# Binding the strand edge of a HicB family antitoxin

An exposed β-strand poses a mixed chemical problem: its backbone offers hydrogen bonds, while the side chains around it present both oily and charged surfaces. Here the strand belongs to a HicB family antitoxin of a type II toxin-antitoxin system from unclassified Chloroflexota. All structures and outcomes below are computed predictions, not laboratory measurements.

Target sequence: MSNANRTAYVATYTHDDRAWIVQFRDPDLATFGRTLASAKRHARSALAVHLEVDDLVSANVDVVDDVRIPSAVADEVGRVVEQRSKVDALRSELAQATRRTAADLRRLGFSTRDVAEILGISGARVAQMDREASSS

Starting minibinder, 63 residues: MEEKKIIIFLEGDDKEEKELAKKFLRKFKQTKNVTIKLSTKEGGTTYEVRDKEEIDKLIEKLK

Here is the predicted structure of the unmutated complex.
Amino acid sequence: MSNANRTAYVATYTHDDRAWIVQFRDPDLATFGRTLASAKRHARSALAVHLEVDDLVSANVDVVDDVRIPSAVADEVGRVVEQRSKVDALRSELAQATRRTAADLRRLGFSTRDVAEILGISGARVAQMDREASSS
Amino acid sequence: MEEKKIIIFLEGDDKEEKELAKKFLRKFKQTKNVTIKLSTKEGGTTYEVRDKEEIDKLIEKLK
């Protein structure tokens, strides 16, 4: 279901002279932070002050962080981020496949020790999967 | 003409953070119709400035 009542604001971050400059286009609002992390905090605080709300999350306000990377390394950074995302997705898919296969083996009567040996995972991991399957 | 709003958070008595705040504010010396709010970690004083001269005064207060 879409978040039809949520409002999204774009904060743009540029590194300039040992600080991160934060700019929203609409509203025309600016702040800064010494680090990227503090700049992100300040962006959210500044928007909350501007909108006169105590908390952006409870007000259904989203902030999209547009972090500008120097063009000299932008492609390299993008490739690393994409590769890490793909690894995370594959890890998730492997975990799901492992759970399904372990459950199938257990249904066929294989012991947790045999499942662990067959799949190359720890017996503790198989026992955890059994507990999760029983509580669903 | 659309007003530009600047809200600055100083999280302590860090000299480097104050120096960065001054450098940041100097970027707007030629910008007209600027509203500036300065907030500290324990609450802040709001300064509403609309011209270059008032921005210079605010910079002096950060010293």

The binder's first strand pairs with the target's backbone at Asp28 and Ala30, and reaches the target helix bearing His42, Ala46 and Val49. The binder's first helix lies across the target's sheet around Phe32. Each mutant is made from, and compared with, the best design so far. Replacements always refer to the binder.

## The paired strand and its surroundings

The replacement p.Thr35Ala is predicted to be harmless but brings no gain, and is not kept. Neither threonine nor alanine makes lasting contact with the target from this position on the second strand.

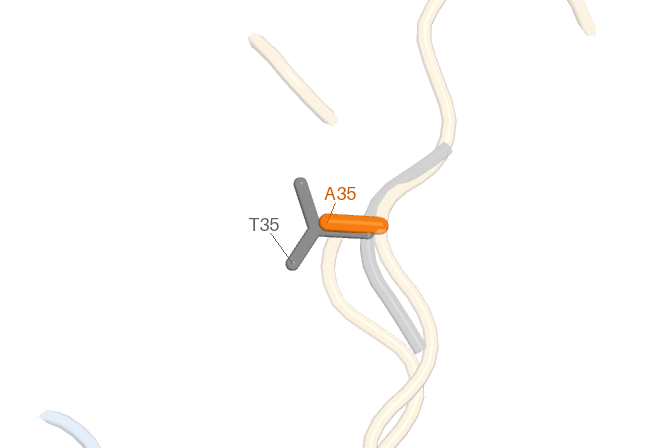
The site of p.Thr35Ala, with the old side chain gray and the new one orange; target residues, otherwise blue, are too distant to appear. Throughout, dashed lines are the polar contacts of just the one model drawn; the description keeps to bonds found in a majority of the models.

With p.Lys4Leu + p.Phe9Asn + p.Lys27His + p.Phe28His, the modelled interface deteriorates severely. The mutant gives up the lysines that pair with target Asp28 and Asp16, and the ring resting on target His42, Ser45 and Ala46. It cannot be placed reliably, so its new contacts are unknown.

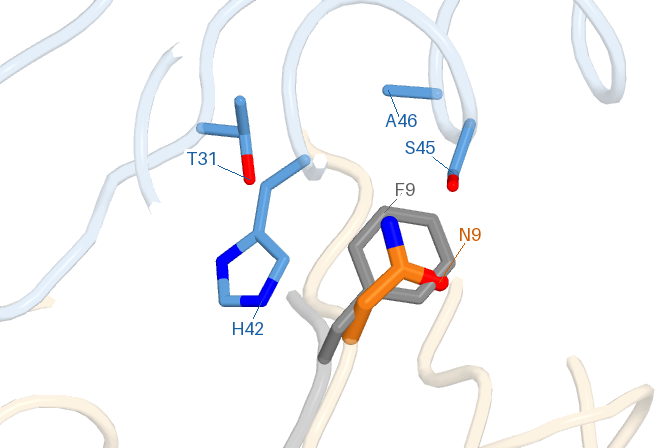
The site of p.Phe9Asn, with target Thr31, His42, Ser45 and Ala46.

The charge reversal p.Glu2Lys leaves predicted binding about the same and is not adopted. The glutamate, in the binder's opening loop, only grazes target Asp28, and lysine finds no steady partner. Packing lost elsewhere against target Arg34 and Val49 appears to cost little.

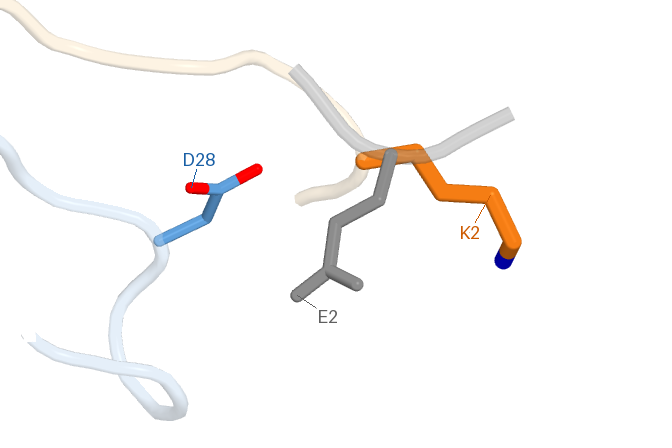
The site of p.Glu2Lys, with target Asp28.

The mutant p.Lys4Gln + p.Leu20Glu + p.Lys27Tyr underperforms in silico. Binder Gln4 still makes hydrogen bonds, but the salt bridges to target Asp28 and Asp16 disappear. On the binder's helix, Glu20 loses leucine's packing with target Phe32 and Arg34 and brings a negative charge near target Asp17, probably adding repulsion.

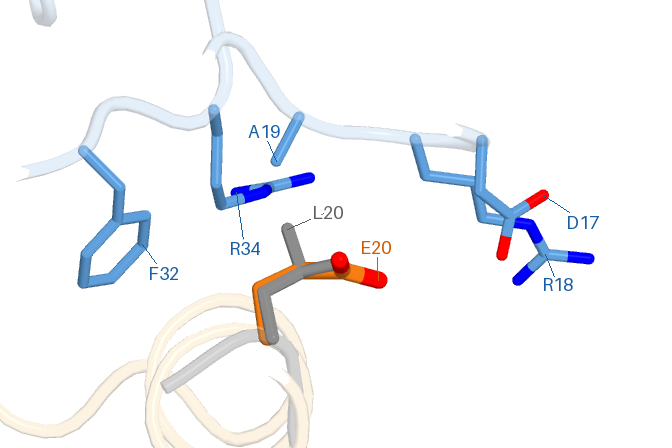
The site of p.Leu20Glu, with target Asp17, Arg18, Phe32 and Arg34.

On its own, p.Lys4Tyr is predicted to destabilize the complex greatly. Tyrosine preserves the hydrogen bond to target Gln23 and the packing against target Asp28, but cannot form a salt bridge. Positive charge therefore seems to be what this strand position contributes.

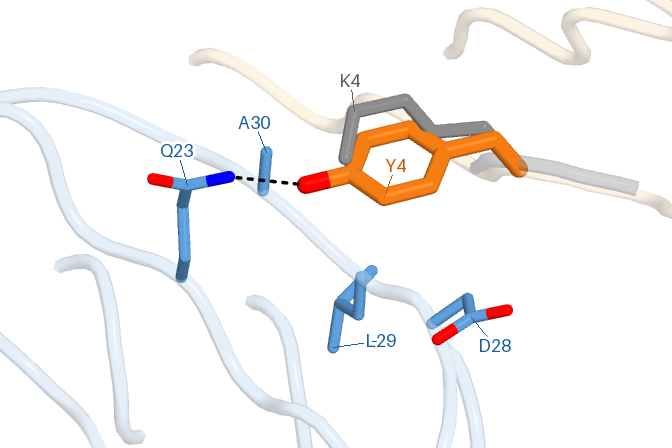
The site of p.Lys4Tyr, with target Gln23 and Asp28.

## The sheet face and the adjoining strand

The combination p.Phe9Leu + p.Asp14Lys + p.Phe24Lys + p.Lys27Glu is predicted to bind worse. Binder Leu9 keeps the same partners, whereas Lys24 retains only target Phe32 from a broad patch. Salt bridges to target Arg34 and Asp16 vanish, and binder Glu27 approaches the like-charged target Asp17. These effects cannot be separated.

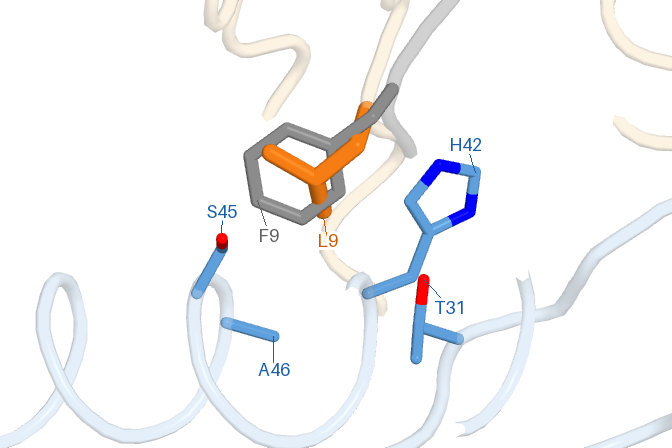
The site of p.Phe9Leu, with target His42, Ser45 and Ala46.

In the first helix, p.Leu20Lys + p.Ala21Ile + p.Lys27His + p.Phe28Trp is predicted to be very harmful. Binder Lys20 hydrogen-bonds to the backbone of target Asp17, but may be repelled by target Arg18. Binder His27 loses the salt bridge to target Asp16, and the bulky tryptophan gains no lasting contact.

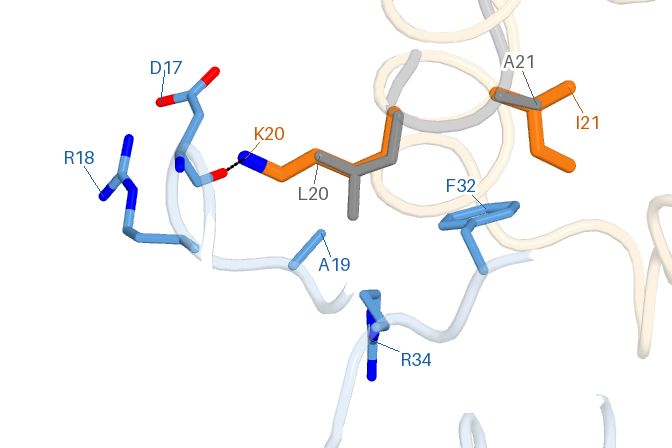
The sites of p.Leu20Lys + p.Ala21Ile, with target Asp17, Arg18 and Phe32.

The single replacement p.Phe24His underperforms badly in silico. From the binder's helix, phenylalanine covers target Ile21, Ala30, Thr31 and Phe32; histidine reaches only Ile21 and Phe32. A smaller, more polar ring apparently suits this largely hydrophobic patch poorly.

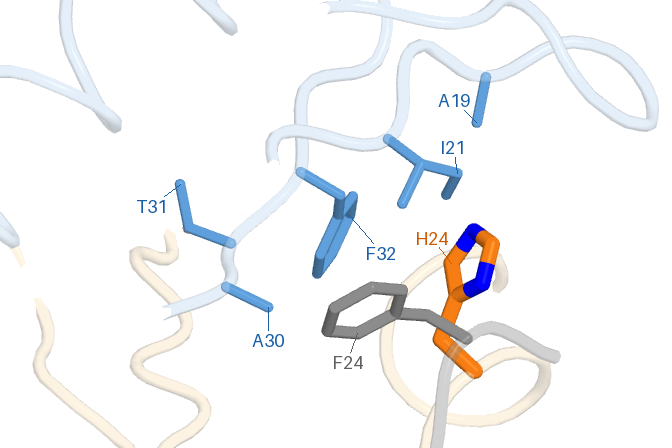
The site of p.Phe24His, with target Ile21, Ala30, Thr31 and Phe32.

For p.Lys4Leu + p.Ile6Thr + p.Leu20Ile, predicted binding is far worse. Binder Leu4 lies along the target strand but lacks the salt bridge to target Asp28, a plausible cause given the tyrosine result. Binder position 6 still only brushes target Ala30, and Ile20 keeps leucine's partners except target Arg18.

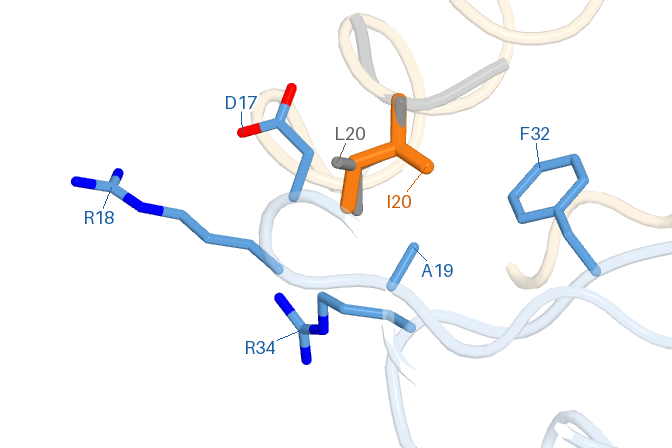
The site of p.Leu20Ile, with target Arg18, Ala19, Phe32 and Arg34.

The mutant p.Glu3Ala + p.Lys5Val + p.Ile7Asn + p.Ala21Phe is predicted to destabilize the complex severely, leaving no dependable binding geometry. Binder positions 5 and 7 normally supply the backbone pairing. Asparagine is probably a poor match for target Leu29, Ala46 and Val49, and the new phenylalanine may crowd target Phe32.

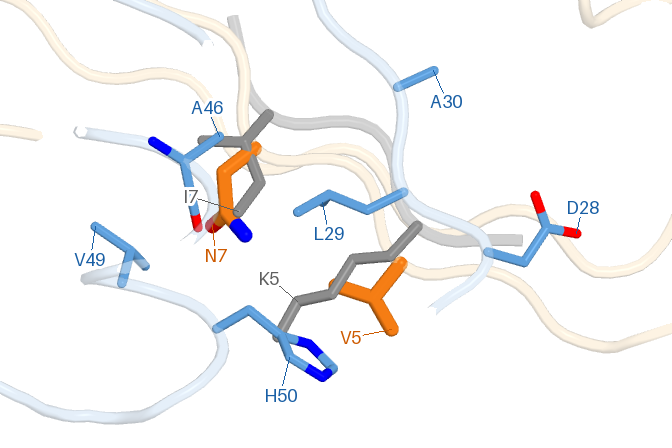
The sites of p.Lys5Val + p.Ile7Asn, overlaid on the earlier design's pose, with target Asp28, Leu29, Ala30, Ala46 and Val49.

With p.Lys4Thr + p.Ile8Leu + p.Ala21Ser, the modelled interface deteriorates. Binder Leu8 and Ser21 both stay against target Phe32. Threonine offers target Asp28 a hydrogen bond in place of a salt bridge, again suggesting that a neutral partner is insufficient.

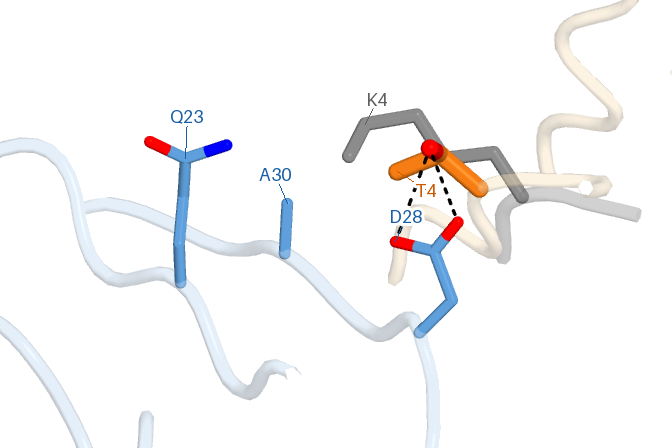
The site of p.Lys4Thr, with target Gln23, Asp28 and Ala30.

The helix mutant p.Glu16Gln + p.Glu17Ser + p.Lys27Asp is predicted to bind much worse. Binder Gln16 remains against target Arg34, and binder position 17 stays peripheral. The clearest change is at binder position 27, where attraction to target Asp16 gives way to likely repulsion.

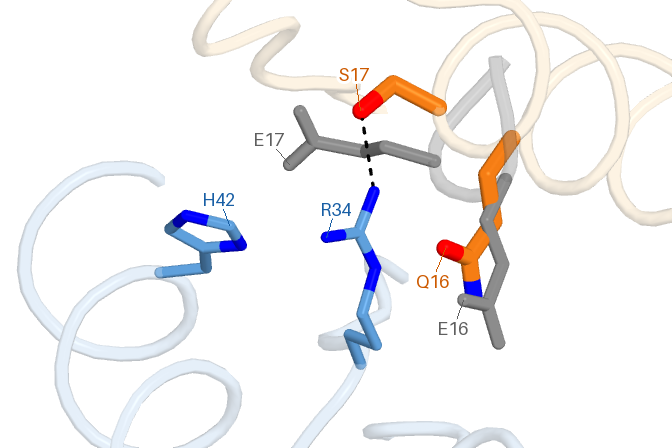
The sites of p.Glu16Gln + p.Glu17Ser, with target Arg34 and His42.

## The target's helix and the interface rim

The strand replacement p.Ile7Phe outperforms the starting design in silico and becomes the best design so far. Phenylalanine keeps the backbone hydrogen bonds to target Ala30 and Thr31 and the packing with target Leu29, Ala46 and Val49. Its larger ring may fill this hydrophobic space more completely. Binder Lys5 also gains contact with target His50.

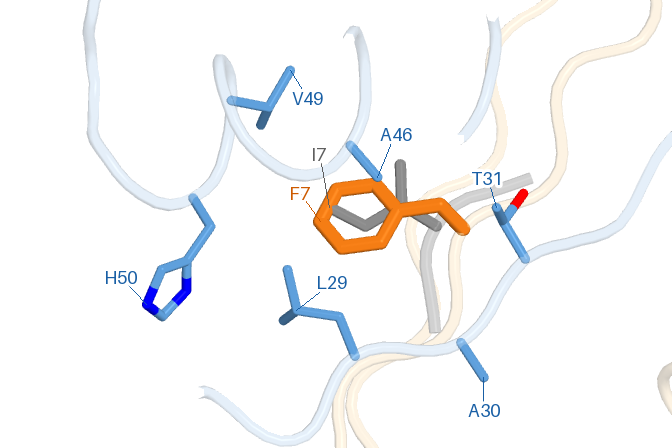
The site of p.Ile7Phe, with target Leu29, Ala46, Val49 and His50.

Adding p.Glu2Lys + p.Leu20Ile + p.Lys52Phe + p.Ile55Phe is predicted to be helpful, and the whole set is carried forward. Binder Ile20 holds target Phe32 and Arg34 but releases Arg18 and Ala19. Binder Lys2 and the new phenylalanines of the second helix make no steady target contact. Elsewhere, binder Glu17 settles against target Arg34, and binder Phe28 against target Ala30. The contacts do not reveal which replacement is responsible.

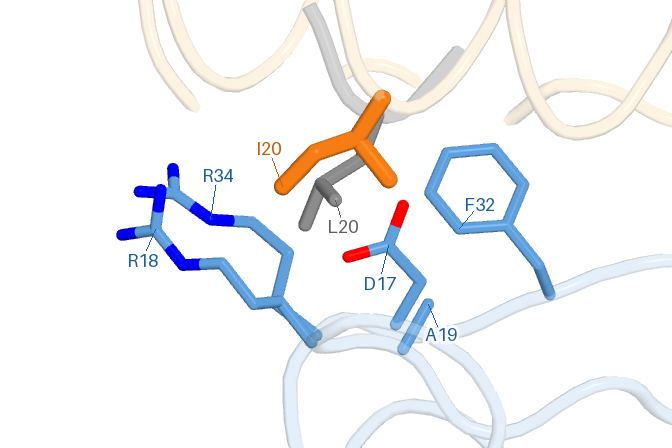
The site of p.Leu20Ile, with target Arg18, Ala19, Phe32 and Arg34.

With p.Ile6Val, the modelled interface is essentially unchanged, and the best design so far stands. Both β-branched residues suit a strand, and both merely skim target Ala30.

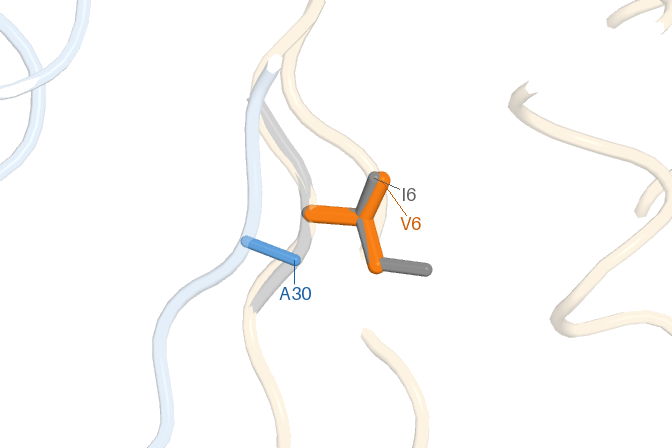
The site of p.Ile6Val, with target Ala30.

The mutant p.Phe7Leu + p.Glu11Val + p.Lys23Asn underperforms by a wide margin in silico, and the binder shifts on the target. Binder Leu7 loses both the hydrophobic packing and the backbone pairing. In the loop, valine abandons glutamate's polar bonds to target Arg41 and His42 and touches target Phe32 instead. Binder Asn23 forfeits the salt bridge to target Asp17. Any of these losses could contribute.

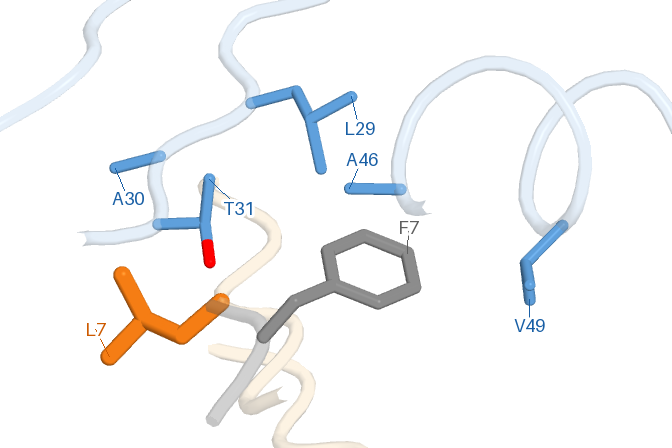
The site of p.Phe7Leu, with target Leu29, Ala30, Ala46 and Val49.

Together, p.Met1Ser + p.Ile6Val + p.Glu17Ser are predicted to stabilize the complex, and all are retained. Binder positions 1 and 6 still have little or no target contact, but Ser17 now hydrogen-bonds to target Arg34. Binder Glu11 trades its bonds to target Arg41 and His42 for hydrogen bonds to target Ser38 and the Arg34 backbone. This rearranged network may explain the gain, although no replacement is shown to suffice alone.

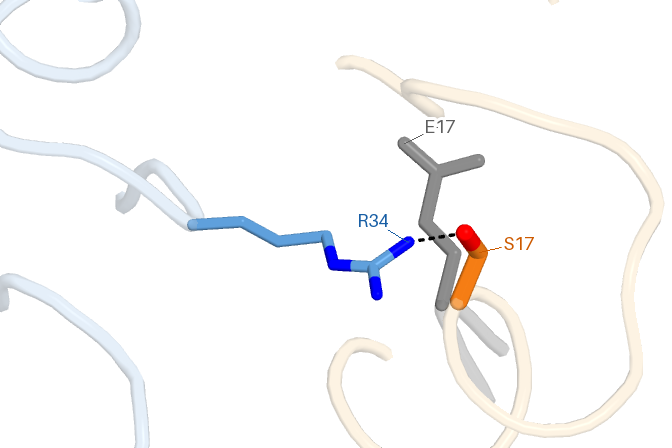
The site of p.Glu17Ser, with target Arg34.

The set p.Lys5Leu + p.Phe9Asn + p.Glu11Gln is predicted to be harmful. Binder Leu5 preserves the backbone pairing, but its side chain cannot hydrogen-bond to target His50. Binder Asn9 loses target Ser45 and Ala46, while Gln11 lets go of target Arg34 and Ser38. Both packing and polar contacts thus seem to suffer.

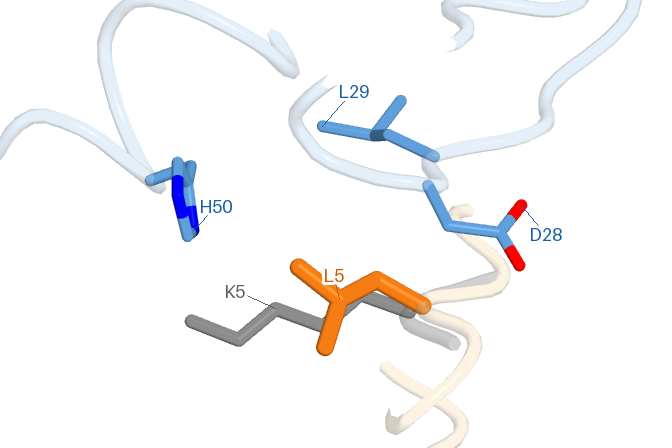
The site of p.Lys5Leu, with target Asp28, Leu29 and His50.

With p.Phe24Leu, the modelled interface deteriorates sharply. Leucine touches only target Thr31, losing target Ile21, Ala30 and Phe32, and binder Glu11 swings back to target Arg41. Taken with the histidine result, this suggests that the patch needs a side chain both broad and nonpolar.

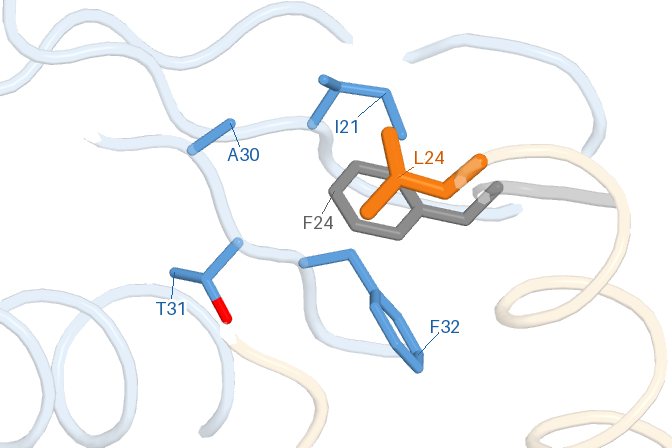
The site of p.Phe24Leu, with target Ile21, Ala30, Thr31 and Phe32.

## The whole interface

The best design overall carries p.Met1Ser + p.Glu2Lys + p.Ile6Val + p.Ile7Phe + p.Glu17Ser + p.Leu20Ile + p.Lys52Phe + p.Ile55Phe. It is predicted to bind far better than the starting design, with a confidently modelled interface.

Final sequence: SKEKKVFIFLEGDDKESKEIAKKFLRKFKQTKNVTIKLSTKEGGTTYEVRDFEEFDKLIEKLK

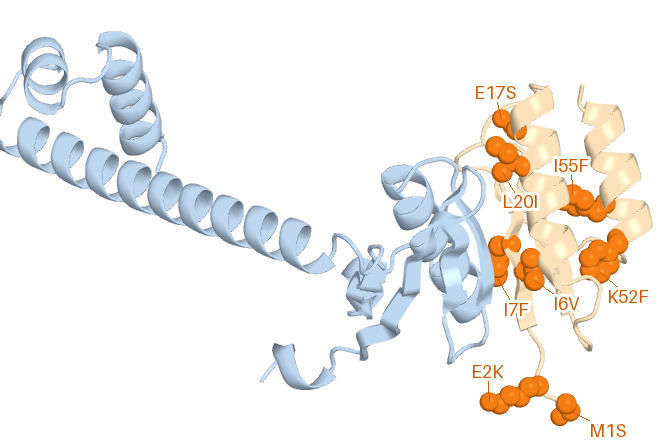
The final complex, with the target pale blue, the binder pale orange and side chains that differ from the start as orange spheres.

The predictions favor a binder that pairs with the target strand through positions 5 and 7 and covers the neighbouring hydrophobic surfaces with aromatic rings. Single replacements give the firmest support to binder Phe7 against target Ala46 and Val49, binder Phe24 across the sheet, and a positive charge at binder position 4 beside target Asp28.

Less directly, the combined mutants favor hydrophobic side chains at binder positions 9 and 20, lysines at 23 and 27 facing target Asp17 and Asp16, and hydrogen-bonding partners such as binder Glu11 and Ser17 around target Arg34. The predictions argue against neutralizing binder position 4, shrinking the ring at 24, putting polar groups on the hydrophobic patches, or placing acids beside the target's aspartates.